# Side-chain substitutions in an antibody against an Acinetobacter DUF4280 protein

The target is a DUF4280 domain-containing protein from Acinetobacter.

Target sequence: MIRTLFLSLLLASPLTYAANWSCKNHDFEIYCGARGCEINQENFTPMYIQLQQAGELKVCAYSACWSGQAKILYDRQHLLASANELAMDGQKDIAANFILAINENNQTGFIQGEGFAMPVQCEPEK

Starting antibody Fv, with heavy and light chains each numbered sequentially: VH: EVQLVQSGAEVKKPGASVKVSCKASGYTITRYATHWVRQAPGQGLEWIGYIYLRYGLTTYARKFQGRVTMTADTSTSTVYMELSSLRSEDTAVYYCARFPDPIGFALYYWGQGTLVTVSS VL: DVQVTQSPSSLSASVGDRVTITCRSSQSSKWSMDKLALSWYLHKPGKAPQLLIYEASSRASGVPDRFSGSGSGTDFTLTISSLQPEDFATYYCQQYDDGARTFGQGTKVEIK

In silico complex, binder last:
Amino acid sequence: MIRTLFLSLLLASPLTYAANWSCKNHDFEIYCGARGCEINQENFTPMYIQLQQAGELKVCAYSACWSGQAKILYDRQHLLASANELAMDGQKDIAANFILAINENNQTGFIQGEGFAMPVQCEPEK
Amino acid sequence: EVQLVQSGAEVKKPGASVKVSCKASGYTITRYATHWVRQAPGQGLEWIGYIYLRYGLTTYARKFQGRVTMTADTSTSTVYMELSSLRSEDTAVYYCARFPDPIGFALYYWGQGTLVTVSS
Amino acid sequence: DVQVTQSPSSLSASVGDRVTITCRSSQSSKWSMDKLALSWYLHKPGKAPQLLIYEASSRASGVPDRFSGSGSGTDFTLTISSLQPEDFATYYCQQYDDGARTFGQGTKVEIK
């Protein structure tokens, strides 16, 4: 009686990969400057953000966009992107710093930079 | 109601400068970029650039870099575009325009246009 | 630099005709939303340009539903399903890509 040993090949669980993300807030603006913080819902700057999984970040405030490379930290629940000296519409002499946080479970996020400090709604691209 | 009203037609000689105004009403000019577009006779539309006062920002198309300057007077809600070293090919209708669109792709509100004629 | 080419440069058509105008870009953005960053304008002599379509396919406020847009990346189309007398004009696409804003050469739609 020959007992055949079946070696079950366990497929390793795929690692969670950072996706490409888009985030926006077209409902209001929260801006903090030297005079304090303001919430504007009518005459505000709409914000749109795109993040590629390789770390390239684009932050658009109405007609103008900053872009460049972010450093990404990923944990189980959050993606954090920190970007310094993002160029404005290809103008390398005009630079800005941004921090983007994304909660991947509920697809909410937060953007801070250039006086903005506000929530965003996010969705994965792909 | 958003309105953009431009200054009147101008006739200039080659080598001179022209300064076109765009008076805005119905919104705060510091919160929106103001774009400039021109059309020469028999030619298509040509984007010149924008001014975005909230960030102290001007951006000019490569073709106009060094010859165009955009400024604003917030107390009169007026944006200006100055084009220097004028040539006959700068004869065009010049428009100011503004986006409602958050990403700034589309020009929805337009001024009536300003004819600038450059002739010897 | 991005180059934007419209086809045809001009066309003759009758009221009621279906008209199709294409816009082709020399390159596509790596940013997914920017692949849709194309707008269409109608322009008549002596008048300001009028926005028809933004974000490739969205009609601007007050634009009749006979105007439709499609495409992404490098190839875009404006369609007028049934040409009306007020539609004889020059049509322009405009692409945004990485800070640059480029108009196509224009397509003149003339009455046959």

All structures and binding outcomes here are computational estimates, and none has been measured.

## 1. Light D34R

Computationally, the mutant carrying light D34R binds far less well than the starting design, our first incumbent. In CDR-L1, light D34 hydrogen-bonds to target Q50 and forms a salt bridge with target K58. The mutant cannot be placed reliably, but arginine probably turns attraction to that lysine into repulsion.

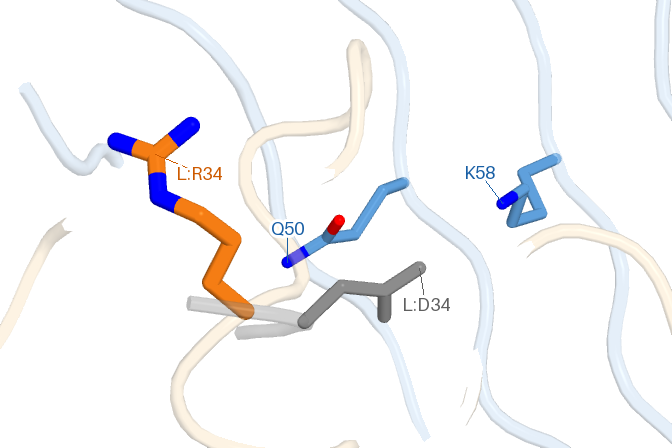
Light D34R beside target Q50 and K58, with the old side chain gray, the new one orange and target residues blue. Here and below, any dashes link polar atoms that lie close in one sampled model; the text goes by what most predictions agree on, which may be fewer bonds.

## 2. Heavy Y55M/light S32N

If heavy Y55M/light S32N is applied, binding is predicted to drop sharply. Heavy Y55 in CDR-H2 rests against target W66, while light S32 hydrogen-bonds to target E125 and, through its backbone, to target Q50. The new geometry is uncertain, and losing either the aromatic ring or the compact serine could be responsible.

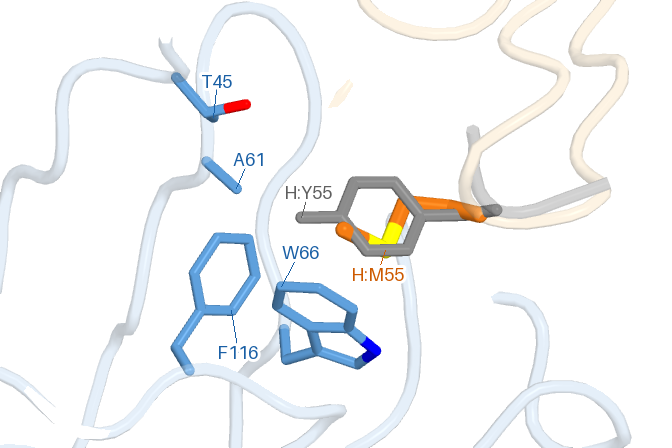
Heavy Y55M with target T45, A61, W66 and F116.

## 3. Heavy Y32F/light D97F

With heavy Y32F/light D97F, predicted binding suffers greatly. Heavy Y32 in CDR-H1 only grazes target E42, N43 and Y62, and light D97 in CDR-L3 has no consistent target partner. These contacts do not explain the loss, and the mutant yields no dependable structure.

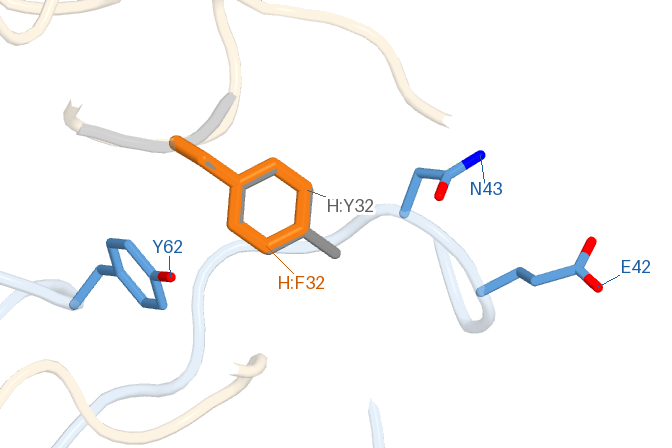
Heavy Y32F, overlaid on the earlier design's pose, near target E42, N43 and Y62.

## 4. Heavy L57V/light M33E

If heavy L57V/light M33E is engineered in, the target is expected to find the antibody a looser partner. Heavy L57 lies against target M88 and I94, and light M33 against target Y48 and Q50. The new contacts are unresolved. Burying a charge in place of methionine may be costly, though the shorter valine could also contribute.

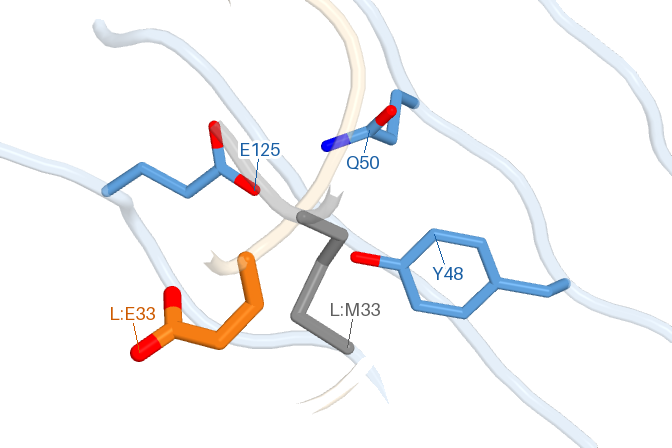
Light M33E with target Y48, Q50 and E125.

## 5. Heavy Y55V/light Y96E

With heavy Y55V/light Y96E in place, modelled binding is much weaker than the incumbent's. Heavy Y55 gives up the ring that meets target W66, and light Y96, which skims target K58, C65 and D89, becomes acidic. No trustworthy pose emerges. Both replacements of heavy Y55 fit a preference for an aromatic residue, but neither isolates it.

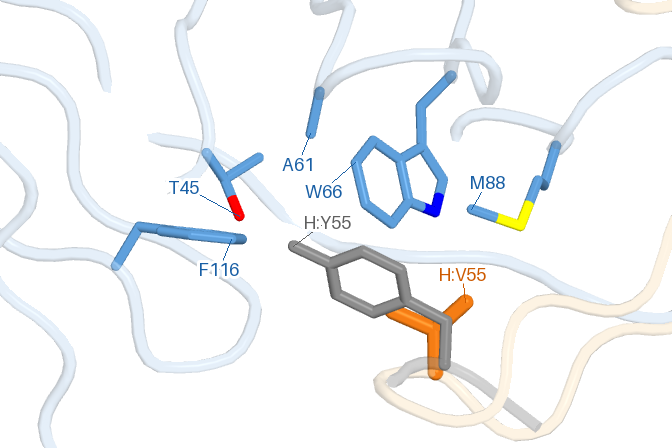
Heavy Y55V with target T45, A61, W66, M88 and F116.

## 6. Heavy G104Y

When heavy G104Y is introduced, predicted binding holds steady. This CDR-H3 glycine scarcely reaches target Y62 and S63, whereas tyrosine covers target T45, P46 and Y48 and hydrogen-bonds to the P46 backbone. However, heavy A33 loses its packing against target Y62, and heavy H35 and F99 lose hydrogen bonds to target S63 and Y62, respectively. Gains and losses appear to cancel, and the incumbent stays.

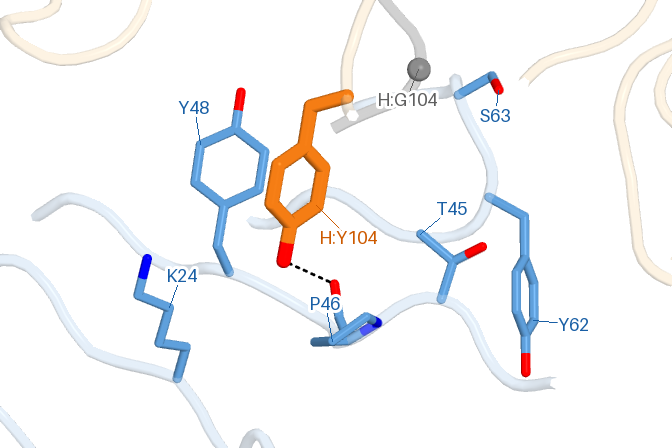
Heavy G104Y with target T45, P46, Y48, Y62 and S63.

## 7. Light K30H/Y96W

Computationally, the mutant carrying light K30H/Y96W binds far less well than the incumbent. Light K30 forms a salt bridge with target E56, which a shorter, mostly neutral histidine would struggle to keep. Replacing the peripheral light Y96 with tryptophan might also crowd target K58 or C65. Without a reliable pose, both ideas remain conjecture.

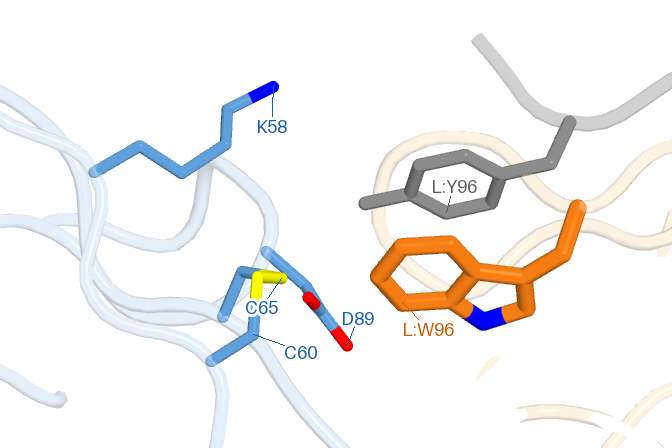
Light Y96W with target K58, C60, C65 and D89.

## 8. Heavy L57A/P102N

If heavy L57A/P102N is applied, binding is predicted to rise. Heavy A57 keeps only a trace of leucine's contact with target M88 and I94. In CDR-H3, heavy P102 merely brushes target H26, P46 and Y62, while asparagine settles against target F44. The heavy P100 backbone also gains a hydrogen bond to target Y62. Removing proline may let the loop fit better, although the substitutions are not tested separately. Both are carried forward.

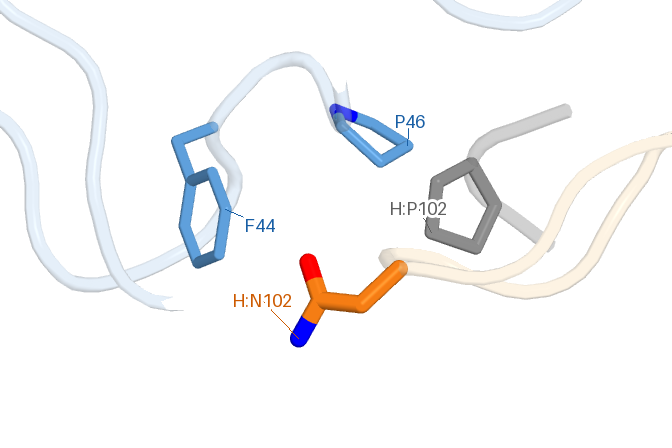
Heavy P102N near target F44 and P46, with the old binder overlaid on the new pose.

## 9. Heavy R31K/R54G

In the case of heavy R31K/R54G, predicted binding suffers severely. Both arginines form salt bridges with target E29; heavy R31 also hydrogen-bonds to the target N43 backbone, and heavy R54 to target T45. The mutant's placement is uncertain. Lysine keeps the charge but lacks arginine's hydrogen-bonding geometry, and glycine has no side chain, so this polar network probably weakens.

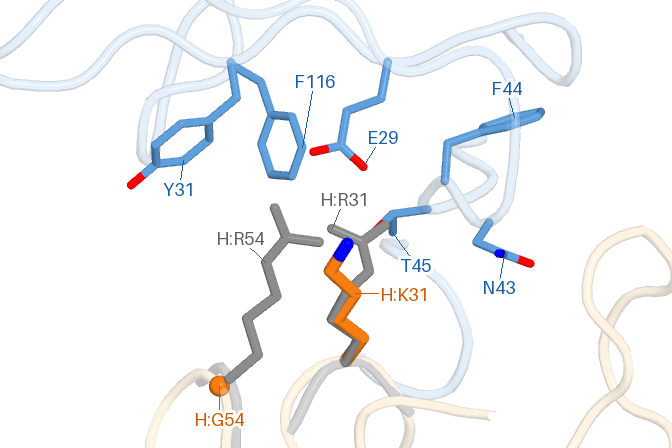
Heavy R31K/R54G, overlaid on the earlier design's pose, near target E29, Y31, N43 and T45.

## 10. Heavy F99D

If heavy F99D is engineered in, the target is expected to find the antibody a much tighter partner. Heavy F99 presses against target loop residues Y62 and S63, with a backbone hydrogen bond to Y62. Aspartate still meets target Y62 but hydrogen-bonds to S63 instead. The backbones of heavy N102 and G104 gain bonds to target Y62 and Y48, respectively, while heavy P100 loses its bond. A small acceptor seems to suit the serine and help CDR-H3 settle. This mutant becomes the incumbent.

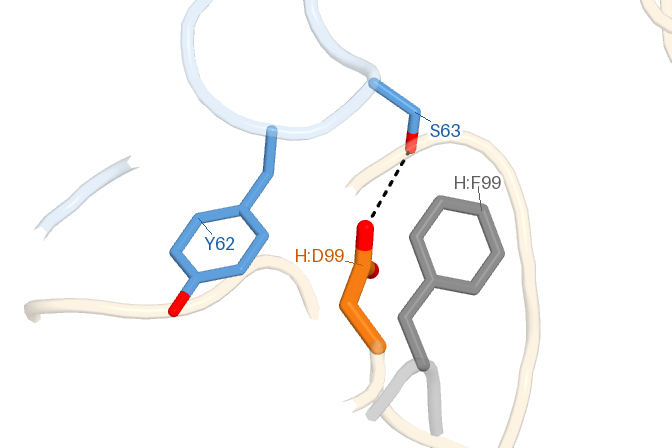
Heavy F99D with target Y62 and S63.

## 11. Heavy N102D

With heavy N102D in place, modelled binding is weaker than the incumbent's. Heavy N102 now hydrogen-bonds to the backbone of target E42 and F44, whereas aspartate makes only glancing contact with target H26, P46 and Y62. The salt bridge between heavy R31 and target E29 also disappears. Asparagine can donate hydrogen bonds to backbone carbonyls and aspartate cannot, which likely explains the difference.

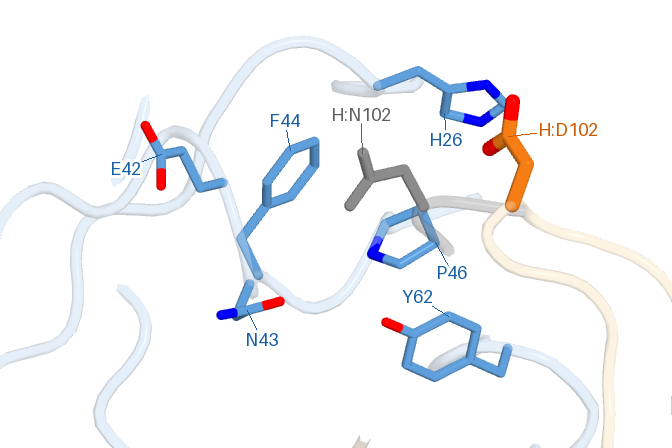
Heavy N102D with target H26, E42, F44, P46 and Y62.

## 12. Heavy R31S/light D34G

When heavy R31S/light D34G is introduced, predicted binding declines. The salt bridges to target E29 and K58 vanish, and the small replacements hardly reach the target. Light W31 and M33 find some new packing, apparently too little to compensate. The cost cannot be divided between the substitutions.

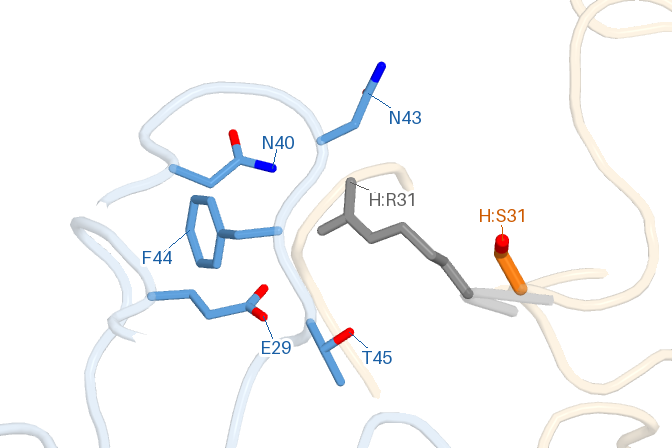
Heavy R31S with target E29, N40, N43, F44 and T45.

## 13. Heavy A57F

Computationally, the mutant carrying heavy A57F binds much worse than the incumbent, in which alanine now sits against target M88 and I94. Phenylalanine keeps these contacts and adds target W66, but heavy Y55 loses contact with target M88, and heavy G104 its hydrogen bond to target Y48. The larger ring seems to gain its packing by displacing other parts of the interface.

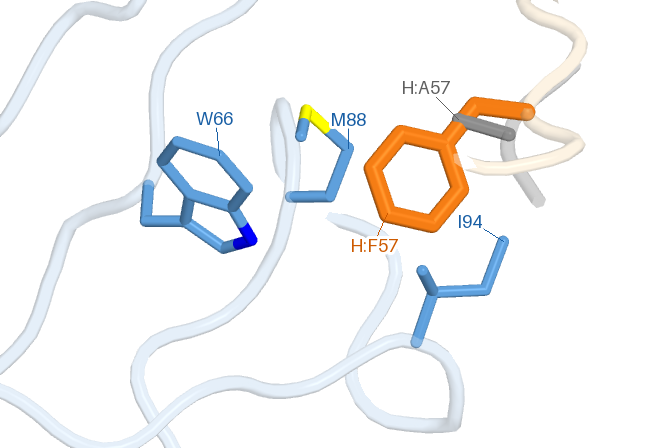
Heavy A57F with target W66, M88 and I94.

## 14. Heavy T58V/D101A

If heavy T58V/D101A is applied, binding is predicted to fall steeply. The backbone hydrogen bond from heavy T58 to target Q91 is lost. Heavy position 101 only skims target Y62 before and after, yet its neighbor N102 loses its bonds to the backbone of target E42 and F44. Either original residue may therefore help hold its loop in shape.

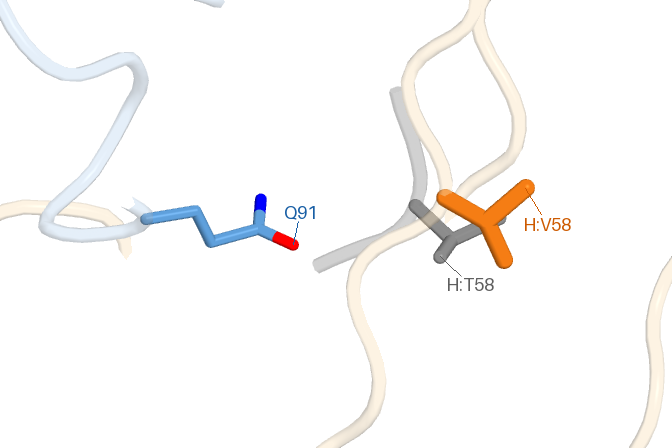
Heavy T58V with target Q91.

## 15. Light M33F/A37F

With light M33F/A37F, predicted binding improves. Light F33 retains methionine's contacts with target S22, Y48 and Q50, including the backbone hydrogen bond to Q50, and extends to target C23 and K24. Light A37 has no consistent partner, but phenylalanine there reaches target Y48. Broad rings plausibly cover these strands better, though neither can be credited alone. Both substitutions are kept.

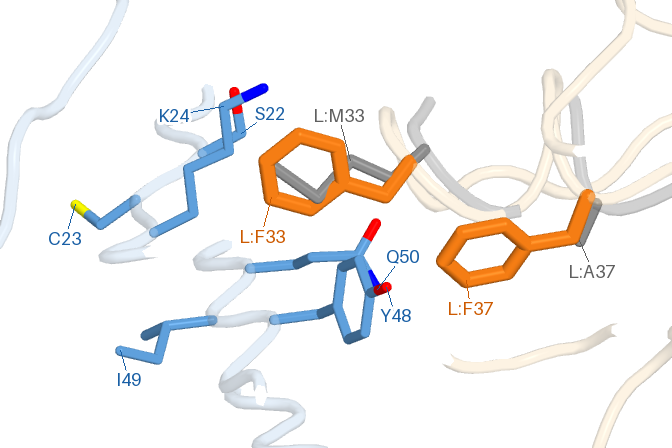
Light M33F/A37F with target S22, C23, K24, Y48, I49 and Q50.

## The resulting design

The best design overall carries heavy L57A/F99D/P102N and light M33F/A37F, and is predicted to bind far better than the start, with a confidently modelled interface.

Final sequence: VH: EVQLVQSGAEVKKPGASVKVSCKASGYTITRYATHWVRQAPGQGLEWIGYIYLRYGATTYARKFQGRVTMTADTSTSTVYMELSSLRSEDTAVYYCARDPDNIGFALYYWGQGTLVTVSS VL: DVQVTQSPSSLSASVGDRVTITCRSSQSSKWSFDKLFLSWYLHKPGKAPQLLIYEASSRASGVPDRFSGSGSGTDFTLTISSLQPEDFATYYCQQYDDGARTFGQGTKVEIK

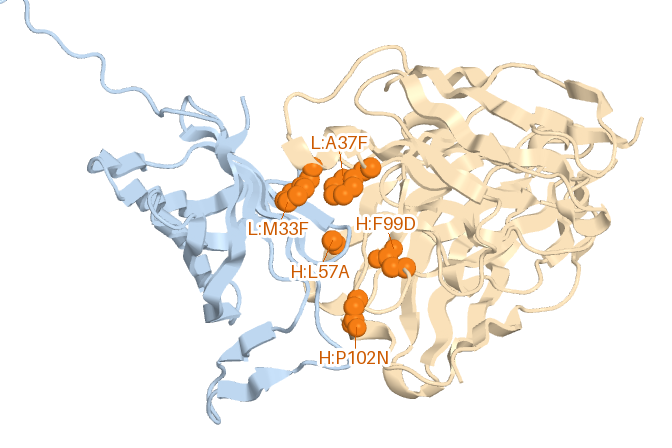
The whole final complex, with the target pale blue, the binder pale orange and side chains that differ from the start as orange spheres.

## What the target wants from a binder

Against the target's loops, the predictions favor compact, well-matched polar residues in CDR-H3: an acceptor, heavy D99, for target S63, and a donor, heavy N102, for the backbone of target E42 and F44. Single substitutions support both choices.

Along the target's strands, they favor broad rings flanked by complementary charges in CDR-L1. Light F33 and F37, tested together, cover the area around target Y48, while the unvaried light W31 lies across target Q50, Q52 and E56 to K58. Light D34 pairs with target K58, and light K30 with target E56.

Elsewhere, they favor a small residue at heavy 57 beside target M88. Paired substitutions also suggest, less firmly, keeping heavy Y55 against target W66, heavy R31 and R54 for target E29, and heavy T58 and D101 for loop shape.

The clearest things to avoid, as modelled, are a positive charge at light 34, an acid at heavy 102 and a bulky ring at heavy 57. Added bulk appears useful only where it reaches new surface without disturbing existing contacts.